The target is a DUF192 domain-containing protein from an unclassified Methanosphaera, possibly a single domain of it: MYKITINDYNIEVECADTFKKRLFGLMGKKKFSGLLFKQKYSNRFCSSIHTSFMLVPIDLIYIDKNMRISQTTTLNPWNIFIPKDDNTKYILELPKNSIKNNDIKVNNTIKIKKNIKK

The starting design is an 89-residue minibinder: DEIEEVFKLAFRVAERLIKNGFSPKIATSAFASILKAGMNSDPEDVKEFLEALEKKLESYEGEGPSDPEKAYVLLLIMAESAEEEEEED

Here is the predicted structure of the unmutated complex.
Amino acid sequence: MYKITINDYNIEVECADTFKKRLFGLMGKKKFSGLLFKQKYSNRFCSSIHTSFMLVPIDLIYIDKNMRISQTTTLNPWNIFIPKDDNTKYILELPKNSIKNNDIKVNNTIKIKKNIKK
Amino acid sequence: DEIEEVFKLAFRVAERLIKNGFSPKIATSAFASILKAGMNSDPEDVKEFLEALEKKLESYEGEGPSDPEKAYVLLLIMAESAEEEEEED
């Protein structure tokens, strides 16, 4: 689990750190805390997100190499989002309304820590 | 190179899905999913996984479901079965 801090908002999410986890993502799930992607390649096409096979909408947060939010959007099932630049380091998928309810904005600074308990 | 390899594997899986009677929407979605996930993964892990899945698709005698949820469940079952075979050694 990874701890993510955006201003005063804190969450713990899993990381898609295997090919299988990246392949299936949140497909088939109606309830989830979120999913973190660490990008090997930062170009906008390798950083695209699709929602094929999703059951519910998700909020997307794109995080650049300076740990700042570069883009936010909400994506309905069976859609695709391609970010506007080639500087994505992380992508964070959250439940719908997470962006609105927590006042998450472009240029907010993100802290990401791997949780190592005891 | 690594991106080209992932592209070829994604295309092969999509072709197998079409041959098994999966709809173009499902095959295209699978192609996009594999390509995106694979480009951010170790190419050797991608190849090993997808070749095992492709072998399961070759032996599948049924017609691919047109319902996306049923197609997802079937593909997940095939993927889980392919992983079990890799663990036999």
């Amino acid at each position: 689990m990874y701890k993510i801090t955006i201003n005063d908002y804190n969450i713990e999410v899993e990381c898609a750190d295997t090919f299988k986890k990246r392949l299936f993502g949140l497909m088939g799930k109606k309830k989830f805390s979120g999913l973190l992607f660490k990008q090997k390649y930062s170009n906008r096409f390798c950083s695209s997100i699709h929602t094929s096979f999703m059951l519910v909408p998700i909020d997307l947060i794109y995080i650049d190499k300076n740990m700042r939010i570069s883009q936010t959007t909400t994506l309905n099932p069976w859609n695709i989002f391609i970010p506007k630049d080639d500087n994505t380091k992380y992508i964070l998928e959250l439940p719908k309304n997470s962006i609105k309810n927590n006042d998450i904005k472009v240029n907010n600074t993100i802290k990401i820590k791997k949780n190592i308990k005891k | 190179d690594e991106i080209e390899e992932v592209f070829k594997l994604a295309f092969r899986v999509a072709e197998r899905l079409i041959k098994n009677g999966f709809s173009p929407k499902i095959a295209t979605s699978a192609f996009a999913s594999i390509l995106k996930a694979g480009m951010n993964s170790d190419p050797e892990d991608v190849k090993e996984f997808l070749e095992a899945l492709e072998k399961k698709l070759e032996s599948y005698e049924g017609e691919g479901p047109s319902d996306p949820e049923k197609a997802y469940v079937l593909l997940l079952i095939m993927a889980e079965s392919a992983e079990e075979e890799e663990e036999e050694d």

All structures and binding effects described here come from computation rather than experiment.

The site combines a helical stretch of the target, bearing hydrophobic F19, L23 and F24 and basic K20 and R22, with loops that present K40, Y41, C46, H50, F53 and W78. Binder helix 2 spans both regions, helix 3 covers target F19, and helix 4 reaches from target F53 and W78 to F24 and K20. Each trial mutates the incumbent, the best design so far, and is compared with it.

## Trial 1: A30V+N40Q

With A30V+N40Q, the design is predicted to bind more tightly and becomes the incumbent. Binder N40 hydrogen bonds to target Q39 and the backbone of K40 and C46. The longer glutamine keeps those backbone bonds, adds one to target Y41, and lies against R22 and Q39, although the Q39 bond and binder E2's bond to Y41 disappear. Binder position 30 has no stable contact before or after, so glutamine's reach is the likelier explanation, though it is not isolated.

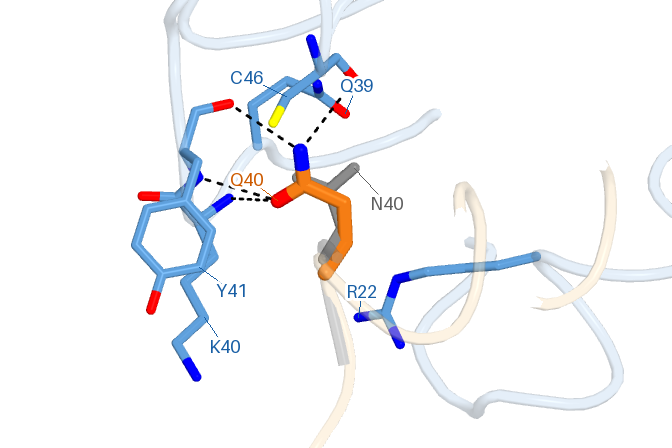
N40Q is shown with the old side chain in gray, the new one in orange, and target R22, Q39, K40, Y41 and C46 in blue. These views use one predicted model apiece and draw its polar contacts as dashes; the description keeps to bonds found in a majority of the models.

## Trial 2: E2D+M39I

E2D+M39I is predicted to be harmless but offers no advantage, and the incumbent stays. Binder E2 only grazes target K40 and Y41, so the shorter aspartate gives up little. Isoleucine at binder position 39 meets target C46 as methionine does.

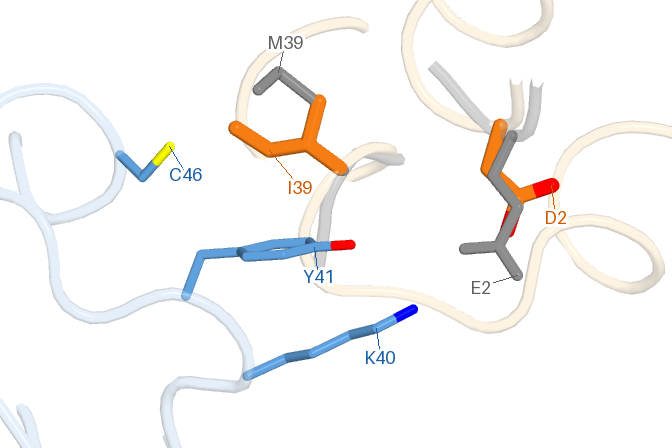
M39I and E2D are shown with target K40, Y41 and C46.

## Trial 3: A37L+L50Q

The A37L+L50Q variant is predicted to bind more weakly and is dropped. In the incumbent, binder A37 nestles among target F19, R22 and L23, while binder L50 also touches F19. The variant cannot be placed reliably on the target. Leucine may crowd the space that alanine fills, or polar glutamine may be a poor partner for the aromatic ring.

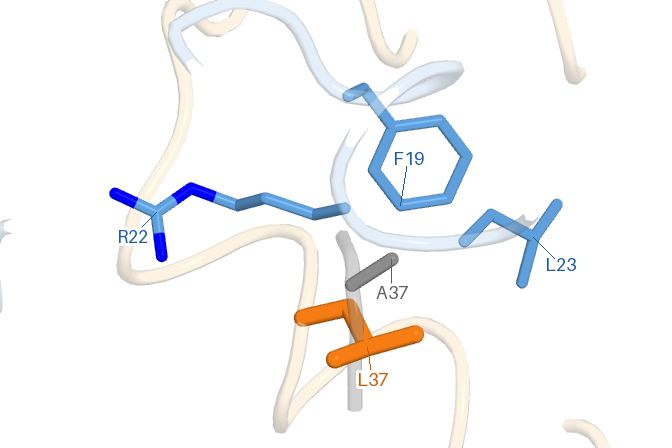
A37L is shown with target F19, R22 and L23.

## Trial 4: S33R+Q40Y

S33R+Q40Y makes the design far less likely to bind, by the model, and is rejected. Binder S33 hydrogen bonds to target H50, and binder Q40 to the target backbone. No dependable complex emerges after mutation, but either bulky replacement could disrupt these closely fitted polar contacts.

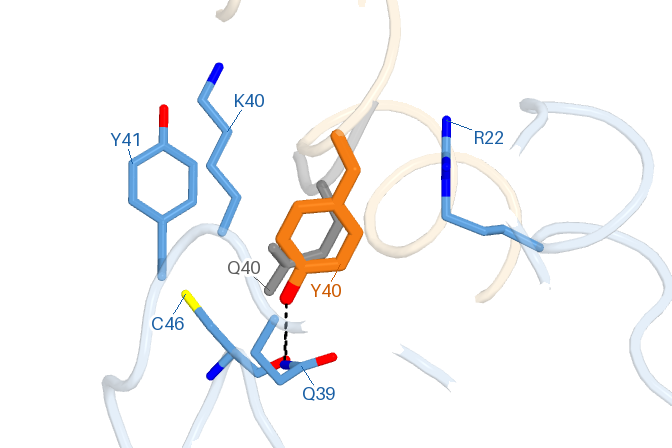
Q40Y is shown with target R22, Q39, K40, Y41 and C46.

## Trial 5: K36S

K36S is predicted to bind about as tightly as the incumbent, which is retained. Binder K36 hydrogen bonds to the backbone of target S48, whereas serine scarcely reaches that residue. The lysine's bond therefore appears to bring little net benefit.

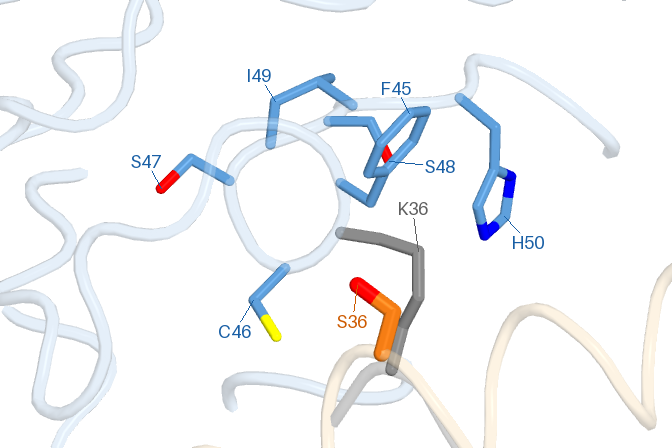
K36S is shown with the target segment from F45 to H50.

## Trial 6: K25Y+Q40F

The pair K25Y+Q40F is predicted to be very harmful and is discarded. Binder K25 rests against target W78 in the incumbent, but the variant's placement is too uncertain to show what tyrosine does. Phenylalanine cannot supply the side-chain hydrogen bonds of binder Q40. Both aromatic replacements at that position accompany large losses, suggesting a poor fit, although neither is tested alone.

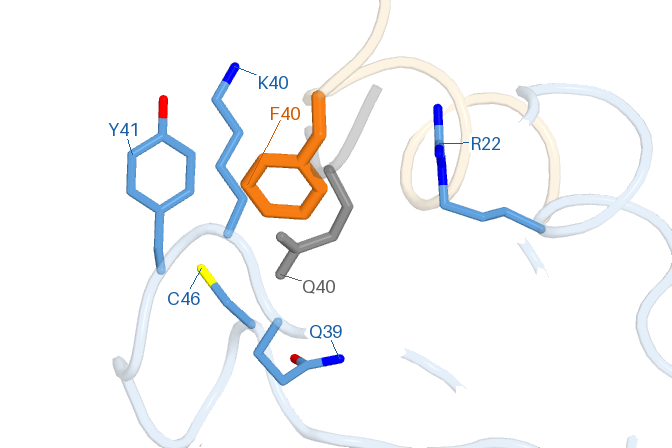
Q40F is shown with target R22, Q39, K40, Y41 and C46.

## Trial 7: Q40R

With Q40R alone, the design is predicted to bind more weakly, so glutamine stays. The glutamine's bonds to the backbone of target K40, Y41 and C46 give way to an uncertain binding arrangement. Arginine is longer, lacks the amide's hydrogen bond acceptor, and would bring positive charge near target R22, any of which could explain the loss.

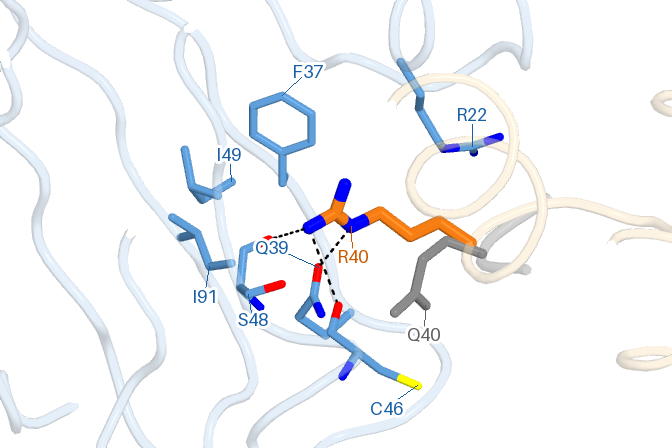
Q40R is shown with target residues including R22, Q39, C46, S48 and I49.

## Trial 8: M39P+E48A+A79V

M39P+E48A+A79V is predicted to be helpful, and all three mutations carry forward. Binder V79 keeps alanine's contact with target F24 and also reaches K20. Near the end of helix 2, proline trades methionine's contact with target C46 for one with Y41. Binder position 48 has no persistent target contact in either form. Improved nonpolar packing is a plausible cause, but the contributions cannot be separated.

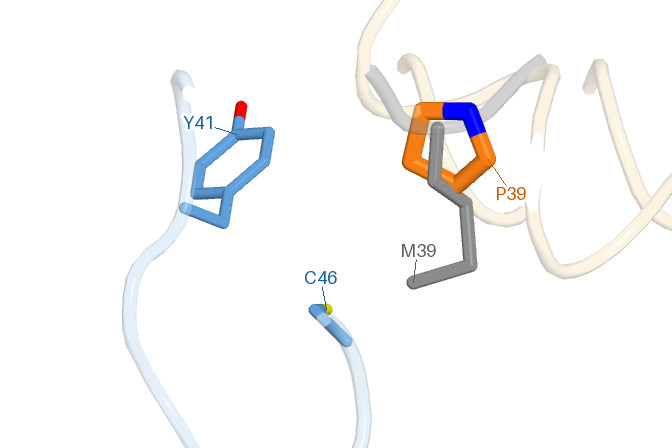
M39P is shown with target Y41 and C46.

## Trial 9: S29Q+G38E

The S29Q+G38E variant is predicted to bind much more weakly and is set aside. Binder S29 sits against target F53, and binder G38 brushes target F19. Without a trustworthy structure for the variant, the cause is conjectural: glutamine may be too large for its space, or glutamate may put charge beside a hydrophobic ring.

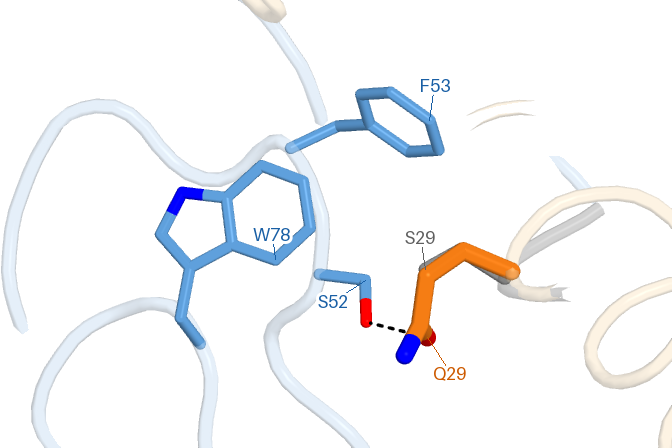
S29Q is shown with target S52, F53 and W78.

## Trial 10: S29G

S29G makes the design more likely to bind, by the model, and joins the incumbent. Serine's packing against target F53 gives way to glancing contacts with H50, S52, F53 and W78. The gains lie elsewhere: binder A32 meets target H50, the backbone of binder S33 hydrogen bonds to that histidine, and binder K36 bonds to the backbone of target R22. Removing the side chain probably lets helix 2 settle closer.

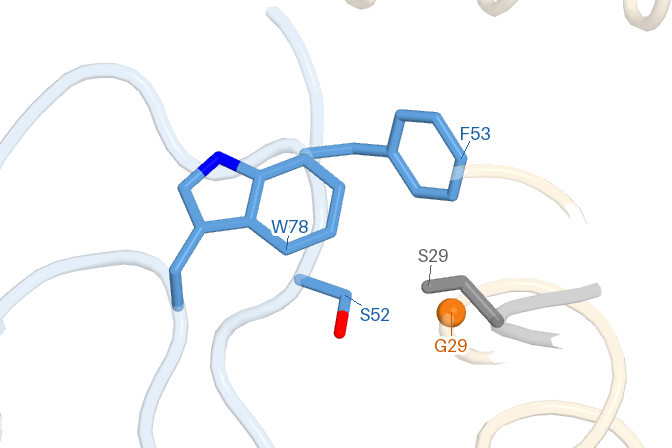
S29G is shown with target S52, F53 and W78.

## Trial 11: K36L+D45E

Adding K36L+D45E gives a design that is predicted to bind more tightly, and both mutations are kept. Leucine gives up lysine's bond to the target R22 backbone but packs against target S48 as well as H50. Binder E45 touches target F19 and hydrogen bonds to its backbone, where the shorter aspartate has no lasting contact. Binder S33 and I34 also gain contacts with target L23, while some helix 2 contacts with target H50 and C46 lapse. Either mutation, or both, may drive the gain.

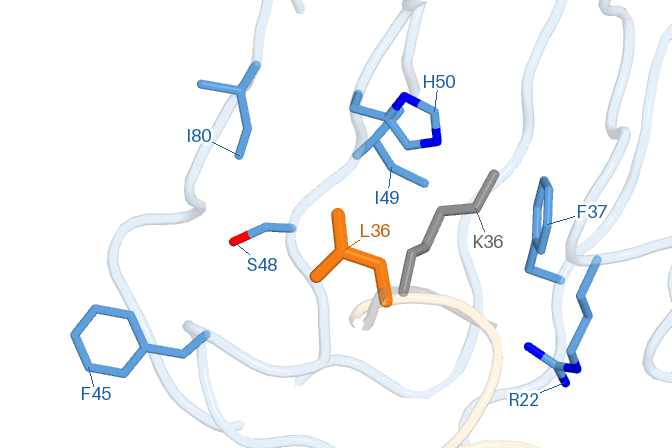
K36L is shown with target residues including R22, S48, I49 and H50.

## Trial 12: P68L+L76I

P68L+L76I is predicted to be strongly harmful, leaving the incumbent in place. Binder P68 lies against target F53 and W78, and binder L76 against target F24. Neither replacement holds a stable contact, and binder S33 and E45 lose their bonds to the target backbone. New packing by binder L75 and M78 suggests that helix 4 shifts, so shape seems to matter here beyond hydrophobicity.

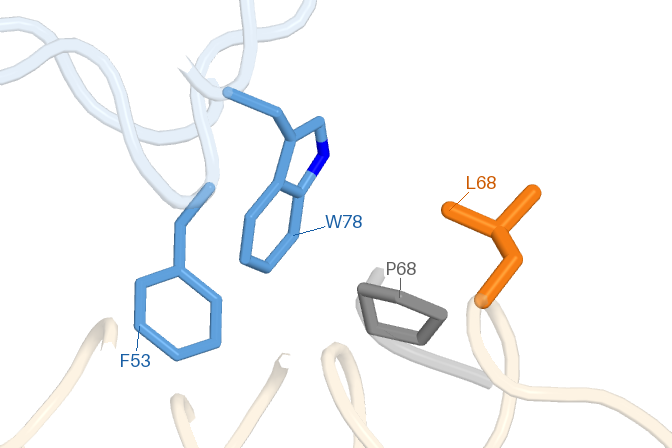
P68L is shown with target F53 and W78.

## Trial 13: S41T+V79R

With S41T+V79R, the design is far less likely to bind, by the model, and is not adopted. Threonine keeps serine's contact with target F19 and adds a hydrogen bond to R22. Arginine still touches target F24 and bonds to the M27 backbone, but loses valine's contact with K20. Binder E2 also loses its links to target K40 and Y41. Repulsion between the arginine and target K20 may outweigh the added bonds.

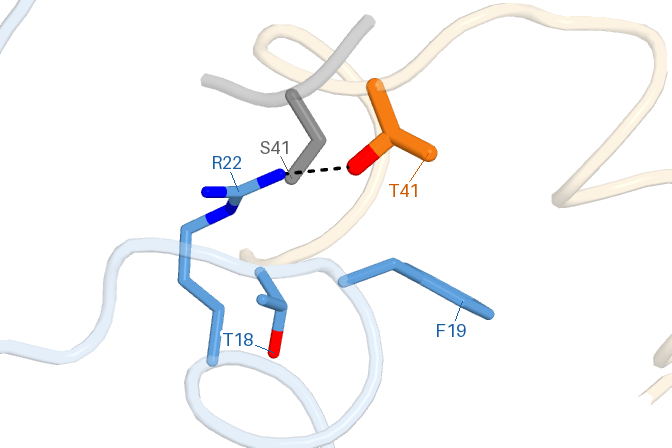
S41T is shown with target T18, F19 and R22.

## Trial 14: A32I+G38A+S41T

The combination A32I+G38A+S41T is predicted to be roughly neutral, so the incumbent stands. Binder I32 and A38 firm up marginal contacts with target H50 and F19, respectively, and threonine stays against F19. Losses around target K40 and Y41 may offset these gains. Tolerance of S41T here points toward V79R as the liability in trial 13.

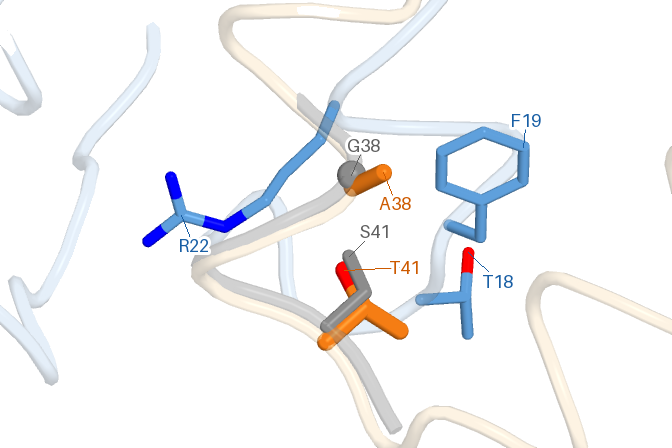
S41T and G38A are shown with target T18, F19 and R22.

## Trial 15: G38A+V79R

The G38A+V79R variant is predicted to bind more weakly and is dropped. Alanine lacks even glycine's faint contact with target F19. Arginine again exchanges contact with target K20 for a bond to the M27 backbone, and binder E2 again loses its polar contacts. The repeated pattern implicates V79R, though it is never tested alone.

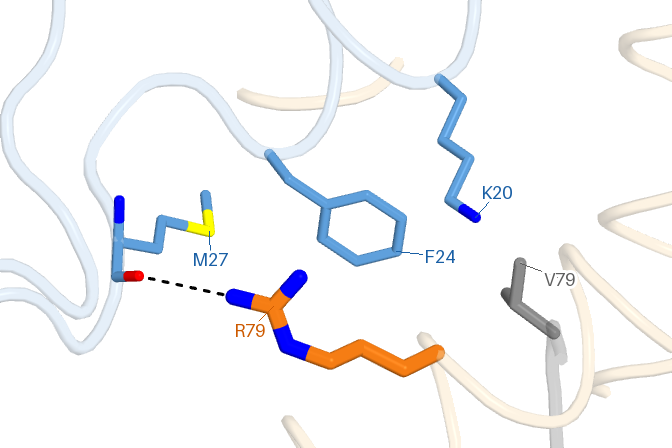
V79R is shown with target K20, F24 and M27.

## Trial 16: L36I+G38A

L36I+G38A is predicted to be very harmful and is rejected. Isoleucine keeps leucine's contact with target H50 but loses S48, while alanine only skims target F19. Binder E2 loses its polar contacts, and binder S33 its bond to the target L23 backbone. Branching close to the backbone at binder position 36 may displace helix 2. However, G38A may contribute, and the contacts do not fully explain so large a loss.

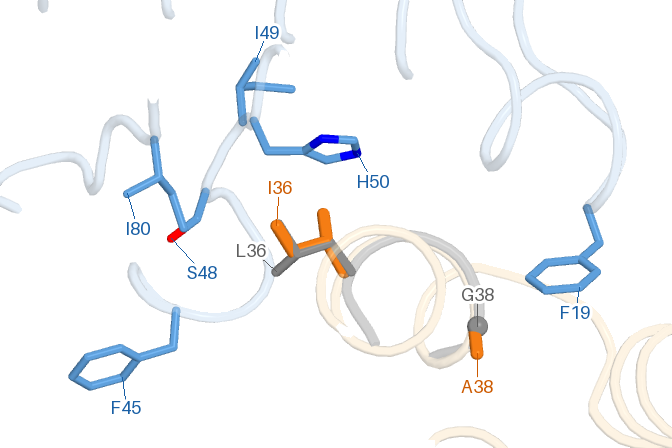
L36I and G38A are shown with target residues including F19, S48, I49 and H50.

## The final design

The best design comes from trial 11 and is predicted to bind far more tightly than the start. It carries S29G+A30V+K36L+M39P+N40Q+D45E+E48A+A79V.

Its sequence is: DEIEEVFKLAFRVAERLIKNGFSPKIATGVFASILLAGPQSDPEEVKAFLEALEKKLESYEGEGPSDPEKAYVLLLIMVESAEEEEEED

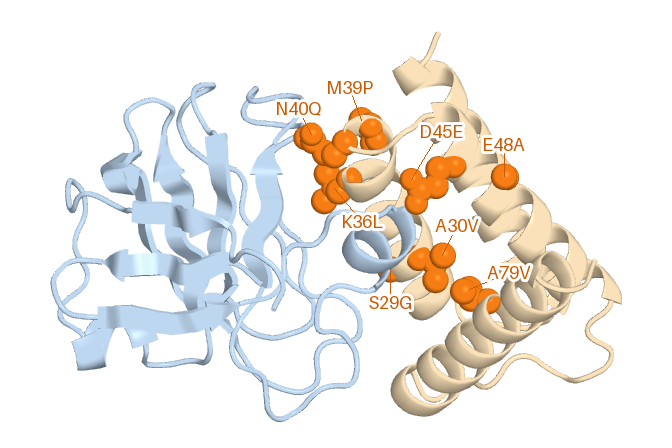
The final complex is shown with the target in pale blue, the binder in pale orange, and side chains that differ from the start as orange spheres.

## What the target wants

The predictions favor close-fitting nonpolar cover for the target's hydrophobic residues. Binder A37, V46, F49 and L50 surround target F19; binder Y72, L76 and V79 cover target F24; and binder I26, V30 and P68 meet target F53. Along helix 2, they favor glycine at 29, the only improvement isolated to one mutation, and leucine at 36, which arrives together with E45.

The favored polar groups reach the target backbone: a glutamine amide at binder position 40, a small hydroxyl at 33 and a glutamate at 45. Binder E2 and E83 add salt bridges to target K40 and K20, respectively.

The predictions argue directly against arginine at binder position 40. Combined mutations also caution against aromatics there, large side chains at 29, 33 and 37, glutamate at 38, glutamine at 50, and arginine at 79. Even hydrophobic swaps at 36, 68 and 76 accompany large predicted losses, so a replacement should match the shape of its site as well as its chemistry.